# Side-chain changes in a minibinder against a DUF6966 domain-containing protein

The target was a DUF6966 domain-containing protein.

Target sequence: MKQTDIYTEALICLRSILLADHPEFQNWIDWLERDIEDWNQRREVAHHLQAYGGMSSFNDLPSMRGNHNYIFGFLKSVCYAFGHLYGKREGISPEALMEECLHDVEQAAYHPHKALNRAIAQHLVQGDLQENLDRL

Starting binder sequence: MPEVTDLVEAFIERVKRSGGDLSEEEIDRFLDELVEEARERGLSIDNVLFYAFFLAKDNGLVDLARRVPDFWAEQRR

Computed backbone of the complex, before any changes:
């Protein structure tokens, strides 16, 4: 049933959390919607990666509500890691970048949230995280 | 969908039961088998390797966890 890859699922969930908790940030909601379209239709990641590089505005968003805040942070790191994996950037070892990003995913959702981290990862790979955002 | 989670959890248990000090060759054999099983079941290799990395770190399998990103990049070449 769930055919969605991790990157797509993560982008959809970032958009869903932002829409639910900070609907006033229409510019970032629209940004993520374009990211989802870019990947689904053209397998392009460059637009999403611009949200992080050189600008800090996506990282300056206010905290999300409750556990959404930790889920949002986890998913940003996942999208960053997969974006660089799929983007095949020259001059940086994709292996070293992926290892650092996946390490940061664990740390961003660190203790005492170990059970939450496991639940996020399980739902993400099963493709049903979106349906479970409010239950975590 | 016997799904990515079931496959990877079983894989992690097999690695844990193989005992202590795994060589790089043994780790690569485990990962090759995992990928082959995933392909046979039609599962996303990216989802399988992501979850394998996560569970390896969660279970303290440091050498496995360290190898997964490099192995993953090699699969995509």
């Amino acid at each position: 049933m769930k055919q969605t890859d991790i990157y797509t699922e993560a982008l959809i969930c970032l958009r869903s959390i932002l829409l639910a908790d900070h609907p006033e940030f229409q510019n970032w909601i629209d940004w993520l919607e374009r990211d989802i379209e870019d990947w689904n239709q053209r397998r392009e990641v460059a637009h999403h990666l611009q949200a992080y590089g050189g600008m800090s505005s996506f990282n300056d968003l206010p905290s999300m509500r409750g556990n959404h805040n930790y889920i949002f942070g986890f998913l940003k790191s996942v999208c960053y890691a997969f974006g660089h994996l799929y983007g095949k950037r020259e001059g940086i070892s994709p292996e070293a970048l992926m290892e650092e990003c996946l390490h940061d995913v664990e740390q961003a959702a660190y203790h005492p949230h170990k059970a939450l981290n496991r639940a996020i990862a399980q739902h993400l790979v099963q493709g049903d995280l979106q349906e479970n955002l409010d239950r975590l | 969908m016997p799904e990515v989670t079931d496959l990877v959890e079983a894989f992690i248990e097999r690695v844990k039961r193989s005992g202590g000090d795994l060589s790089e060759e043994e780790i690569d054999r485990f990962l090759d088998e995992l990928v082959e099983e995933a392909r046979e079941r039609g599962l996303s290799i990216d989802n399988v390797l992501f979850y394998a990395f996560f569970l390896a770190k969660d279970n303290g399998l440091v050498d496995l966890a360290r190898r997964v990103p490099d192995f993953w990049a090699e699969q995509r070449r």

All structures and outcomes described here were computed predictions about the interface, not measurements.

## The central helix and its surroundings

The first variant changed A to R at position 73, in the binder's fourth helix, where alanine had no lasting target contact. The binder was predicted to hold on about as tightly as the starting design, which remained the running best. R73 only grazed target L85 and L97, probably too lightly to matter.

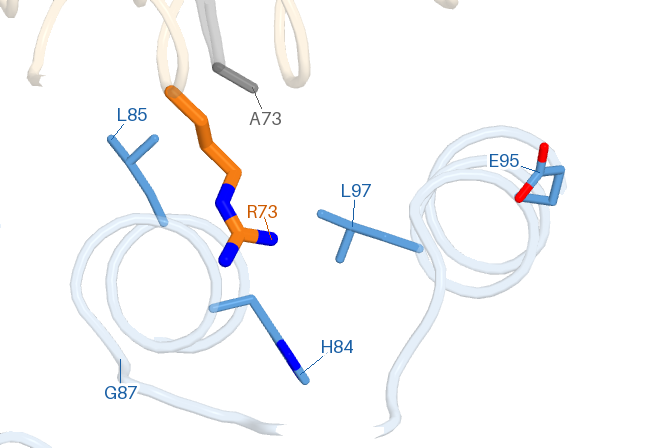
A to R at position 73, with the old side chain gray, the new one orange, and target residues, including L85 and L97, blue. Here and below, any dashes link polar atoms that lie close in one sampled model; a bond that most other predictions lack is treated as absent in the text.

The next variant combined F to A at position 50, L to K at position 55 and R to M at position 77. On the central third helix, F50 had nestled among target I6, V78, F82, L102, L124 and V125, and L55 had brushed target R118. Binder R77 had no stable partner. Relative to the running best, these changes greatly weakened the predicted association. No reliable pose emerged, plausibly because alanine could not cover the hydrophobic patch, although that change was not isolated.

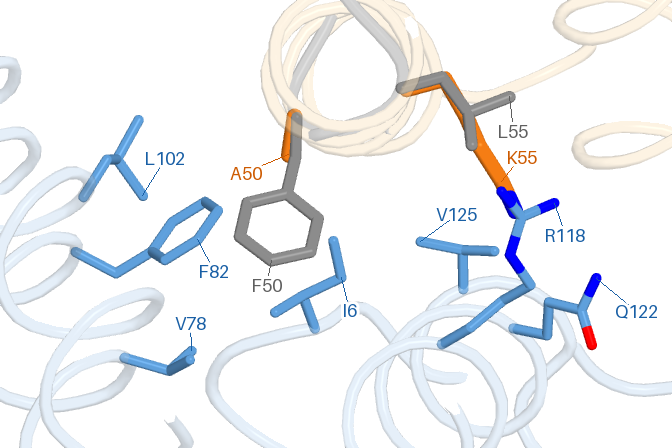
F to A at position 50 and L to K at position 55, overlaid on the earlier pose near target I6, F82 and R118.

F to Y at position 54 added a hydroxyl to a ring that had rested against target N117, R118 and A121. Predicted binding suffered severely, and the binder could not be placed with confidence. The site may have lacked room or a hydrogen-bond partner for the hydroxyl.

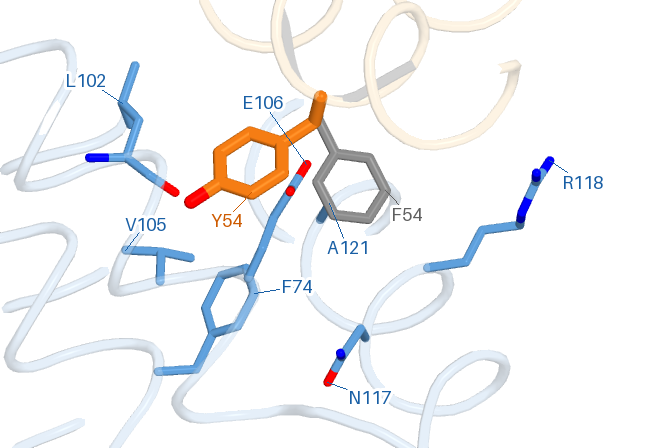
F to Y at position 54, overlaid on the earlier pose near target N117, R118 and A121.

Y to K at position 51 replaced a ring that lay across target A121, Q122 and V125 and hydrogen-bonded to Q122. In predicted binding, the advantage went heavily to the running best. The variant had no dependable pose, suggesting that a flexible, charged chain could not replace tyrosine's flat surface and hydroxyl.

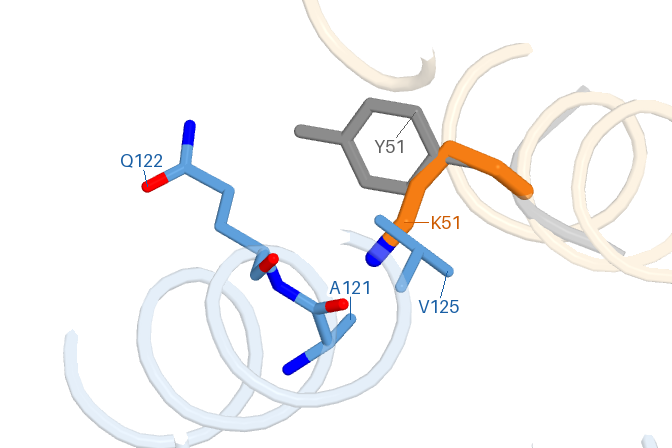
Y to K at position 51, overlaid on the earlier pose near target A121, Q122 and V125.

T to I at position 5, D to E at position 58 and P to L at position 69 came together. T5 had touched target Q122 and Q126, D58 had formed a salt bridge with target R118, and P69 had met target M98. The binder was predicted to hold on more tightly and became the running best. The new residues kept the same partners, so the contacts did not explain the gain. Leucine may have suited the fourth helix better than proline, but no change could be credited alone.

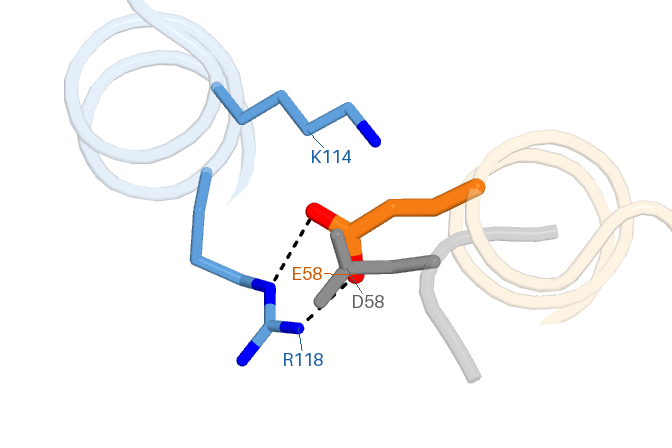
D to E at position 58, beside target K114 and R118.

## The aromatic core and its polar rim

Another variant carried F to W at position 50, F to H at position 54 and K to E at position 57. In the running best, F50 contacted target I6, V78, F82, A121 and V125; F54 met target F74, N117, R118 and A121; and K57 leaned on target V105. The changes sharply weakened the modelled association and left the pose uncertain. Tryptophan's bulk, histidine's polarity or the reversed charge could each have contributed.

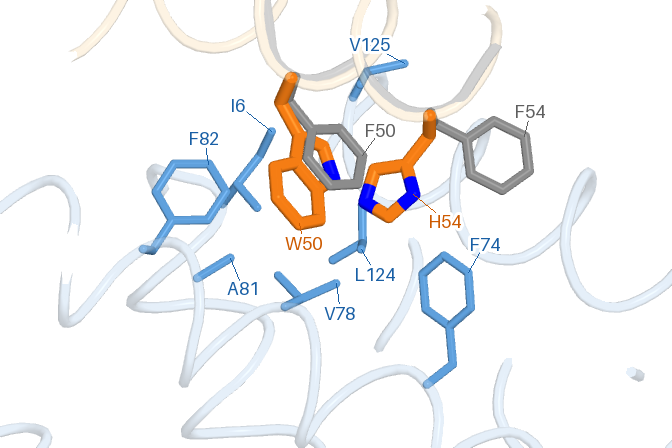
F to W at position 50 and F to H at position 54, overlaid on the earlier pose near target F74, V78 and F82.

E to Y at position 9 was joined by F to L at position 54 and E to A at position 58. E9 had skimmed target R118 and Q122, F54 had occupied its site beside target F74 and A121, and E58 had paired with target R118. Computed binding suffered badly, with no trustworthy pose. Removing both acids near that arginine was one possible cause, and reshaping position 54 another.

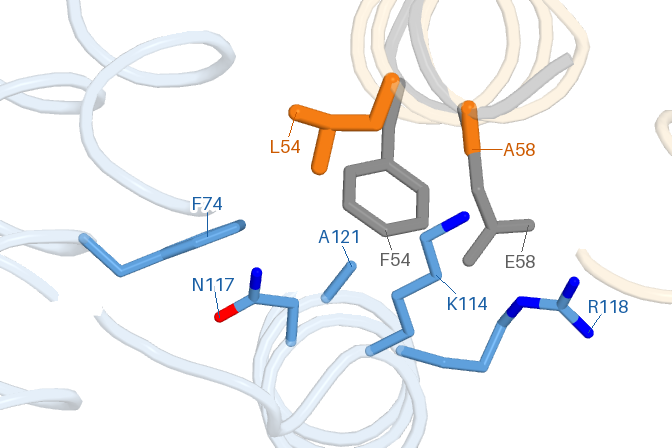
F to L at position 54 and E to A at position 58, overlaid on the earlier pose near target F74, R118 and A121.

Next came P to F at position 2, E to D at position 9 and R to K at position 66. P2 had rested on target Q126, E9 had lightly met target R118 and Q122, and R66 had no regular partner. Predicted binding was roughly tied with the running best, which was retained. F2 still met target Q126, while D9 and K66 made no lasting contact, suggesting that these edge positions tolerated such replacements.

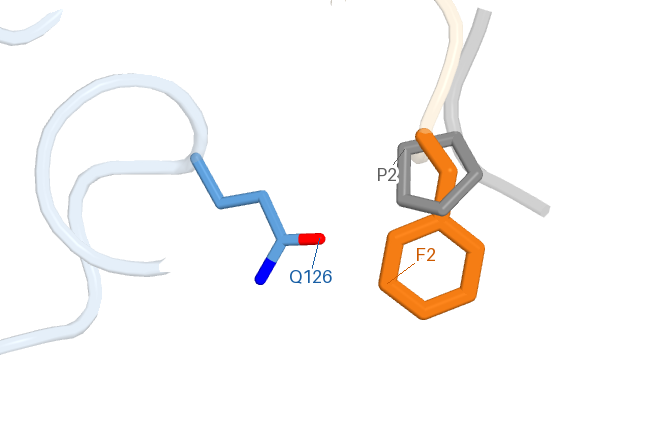
P to F at position 2, beside target Q126.

F to T at position 54 removed the ring lying against target F74, N117, R118 and A121. The binder was expected to hold on about as tightly as the running best, and the change was not kept. T54 retained only target A121, and the pose shifted. Binder F50 reached target F74 and binder L69 reached target C101, while binder P2 and Y51 lost target Q126 and V125, respectively. This repacking may have compensated for the missing ring.

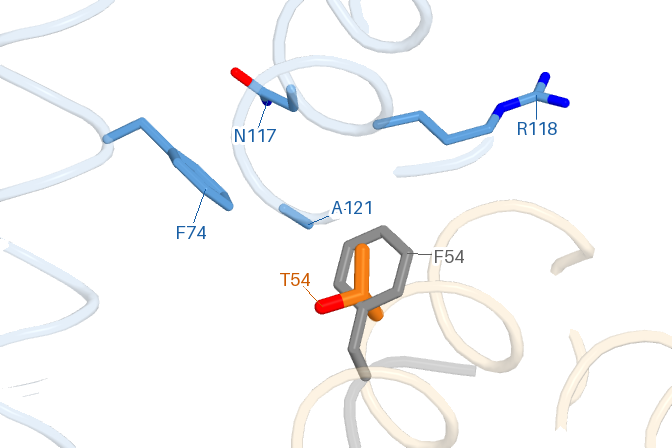
F to T at position 54, beside target F74, N117, R118 and A121.

N to L at position 47 accompanied F to I at position 50 and R to M at position 66. N47 had touched target I6 and V125 and hydrogen-bonded to the latter's backbone, F50 had covered the hydrophobic patch, and R66 had no steady contact. Together they greatly weakened the predicted association, leaving no credible pose. Leucine's inability to form that hydrogen bond and the loss of the ring were both plausible causes.

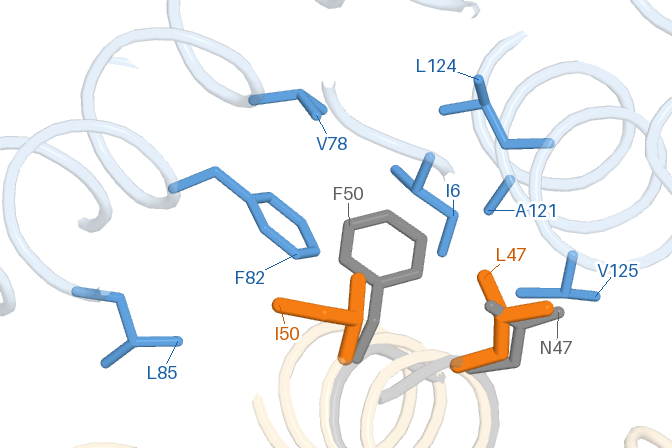
N to L at position 47 and F to I at position 50, overlaid on the earlier pose near target I6, V78 and V125.

## The flanking helices

A further variant changed E to I at position 9, E to Q at position 58 and A to G at position 65. E9 had grazed target R118 and Q122, E58 had bridged to that arginine, and A65 had no consistent partner. Predicted binding suffered heavily, and the pose was unresolved. A hydrophobic residue at position 9 may have suited its polar surroundings poorly, or glycine may have loosened the fourth helix.

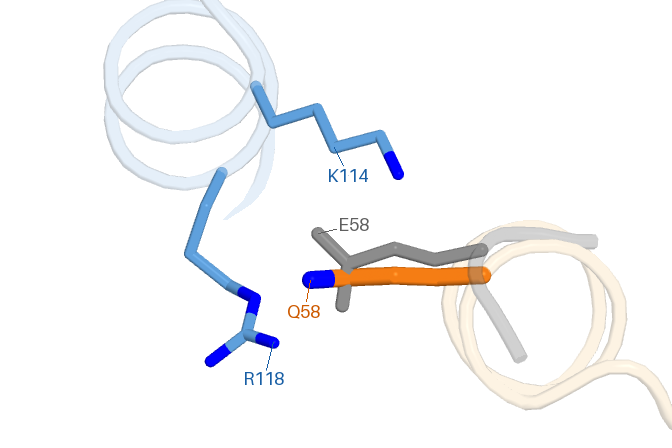
E to Q at position 58, overlaid on the earlier pose near target K114 and R118.

K to H at position 57, A to T at position 65 and R to Y at position 76 followed. K57 had contacted target V105 and R76 target Y86, while A65 lacked a stable contact. The computed comparison was about even, so the running best stood. H57 met target E106, T65 stayed unengaged, and Y76 covered target L85 and Y86. The added packing brought no evident net benefit.

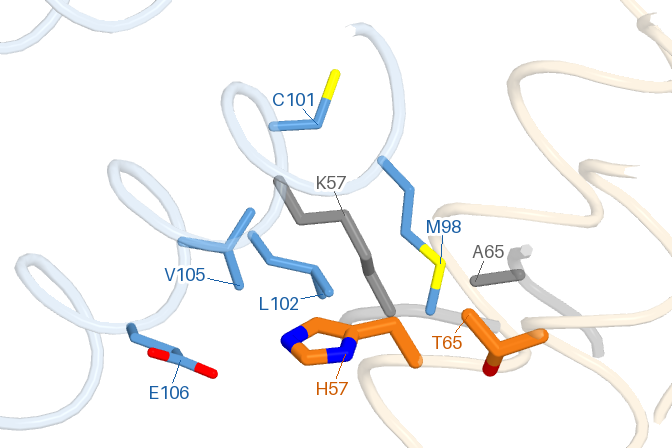
K to H at position 57 and A to T at position 65, near target V105 and E106.

R to I at position 76, made alone, replaced the arginine resting on target Y86. The binder was predicted to hold on more tightly and became the running best. I76 lay against target L85 and Y86, whose largely nonpolar side chains probably suited isoleucine. Elsewhere, binder D46 gained packing against target F82 and Y86, and binder N47 hydrogen-bonded to the backbone of target I6, although binder F50 lost target F82.

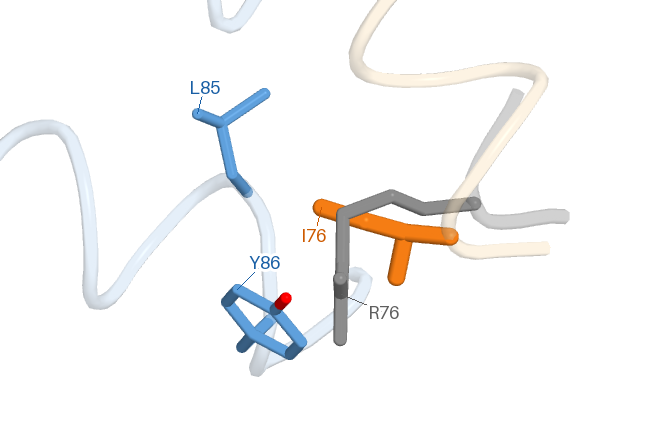
R to I at position 76, beside target L85 and Y86.

The following variant combined E to V at position 3, E to Y at position 9 and R to Y at position 66. E3 had no persistent contact, while E9 had brushed target Q122 and R66 target E99. Relative to the running best, the changes markedly weakened the modelled association, and no reliable pose remained. Such faint contacts did not explain so large a loss.

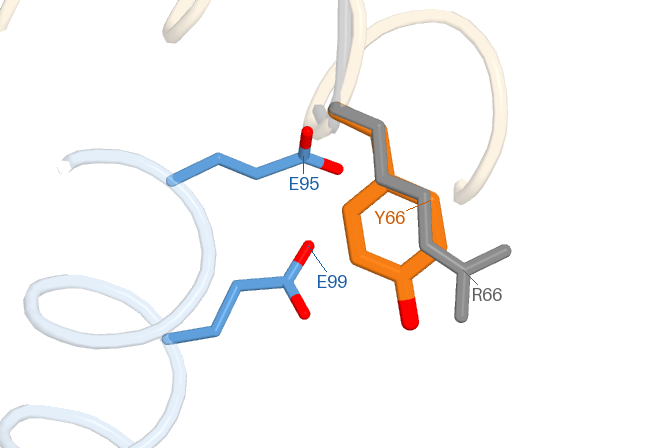
R to Y at position 66, overlaid on the earlier pose near target E95 and E99.

## The hydrophobic patch and the adjacent target loop

F to Y at position 50 was combined with K to G at position 57 and E to Q at position 58. F50 had sat among target I6, F74, V78, A121, L124 and V125. K57 had skimmed target H103 and E106, and E58 had touched target K114 while pairing with target R118. Predicted binding improved, making this variant the running best.

Y50 kept target I6, V78, L124 and V125, and G57 lightly met target V105, A108 and A109. Q58 gave up the salt bridge but formed backbone-mediated hydrogen bonds with target K114, and binder V62 gained target V105 and E106. Removing lysine may have let this target loop approach, though the individual contributions were not separated.

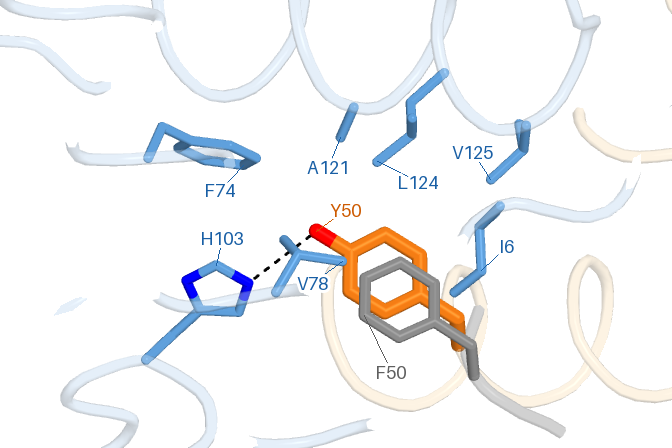
F to Y at position 50, among target I6, V78, L124 and V125.

Y to Q at position 50 then replaced the ring contacting target I6, V78, L124 and V125. The predicted advantage lay overwhelmingly with the running best, and the variant could not be reliably positioned. Polar glutamine was probably a poor match for these aliphatic side chains.

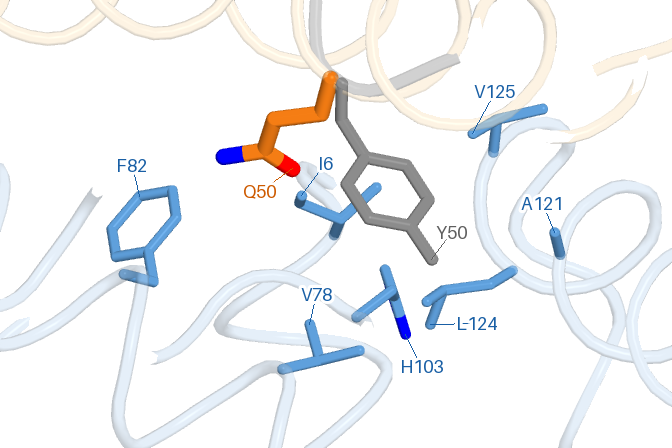
Y to Q at position 50, overlaid on the earlier pose near target I6, V78 and V125.

Y to F at position 50 came with F to L at position 53 and R to K at position 66. Y50 had covered the same patch, F53 had touched target V105, and R66 had formed a salt bridge with target E99. The binder was predicted to hold on more loosely than the running best, which was retained. F50 added target F74 and A121, but L53 made no lasting contact, K66 met target M98 instead of E99, and binder V62 lost target V105 and E106. The lost loop contacts and salt bridge may have outweighed the added packing.

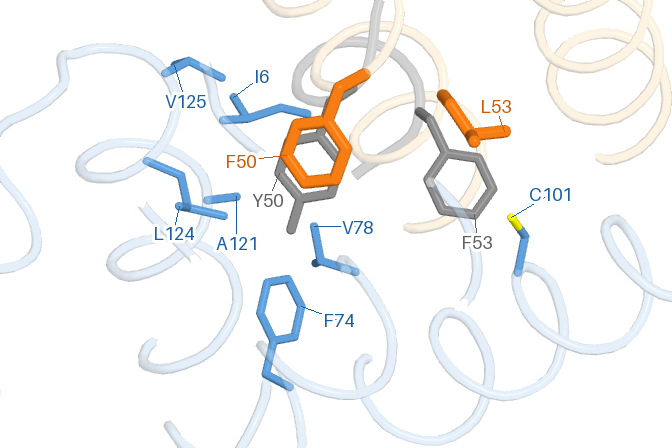
Y to F at position 50 and F to L at position 53, near target F74, V78 and A121.

## What the target wanted from a binder

The overall best design was predicted to bind far better than the start and differed from it by I5, Y50, G57, Q58, L69 and I76.

Final binder sequence: MPEVIDLVEAFIERVKRSGGDLSEEEIDRFLDELVEEARERGLSIDNVLYYAFFLAGQNGLVDLARRVLDFWAEQIR

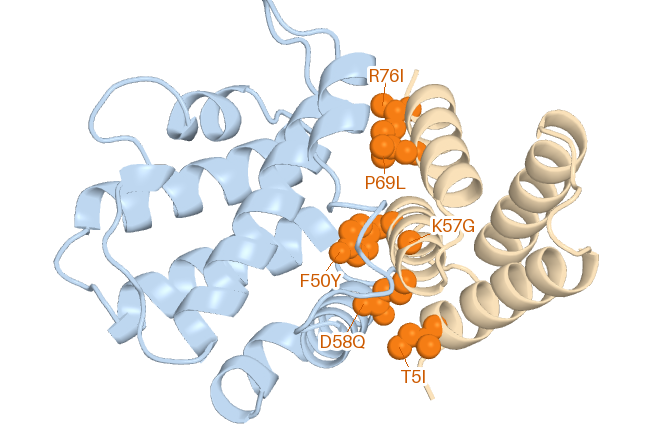
The whole final complex, with the target pale blue, the binder pale orange and side chains differing from the start as orange spheres.

The predictions favored an interface built on the binder's third helix, with Y or F at position 50 against target I6, V78, L124 and V125, tyrosine at 51 bonding to target Q122, and asparagine at 47 reaching the target backbone. Position 54 accepted F or, with a shifted pose, T. On the fourth helix, they favored isoleucine at 76 against target L85 and Y86, alongside hydrophobic binder residues L69 and W72. Binder I5, Y50, G57, Q58 and L69 were supported only as parts of combinations.

The predictions argued against glutamine at 50, lysine at 51 and tyrosine at 54. Less certainly, because other changes accompanied them, they disfavored A, I or W at 50, leucine at 47 or 53, and hydrophobic replacements for binder E9, which formed a salt bridge with target R118 in the final model.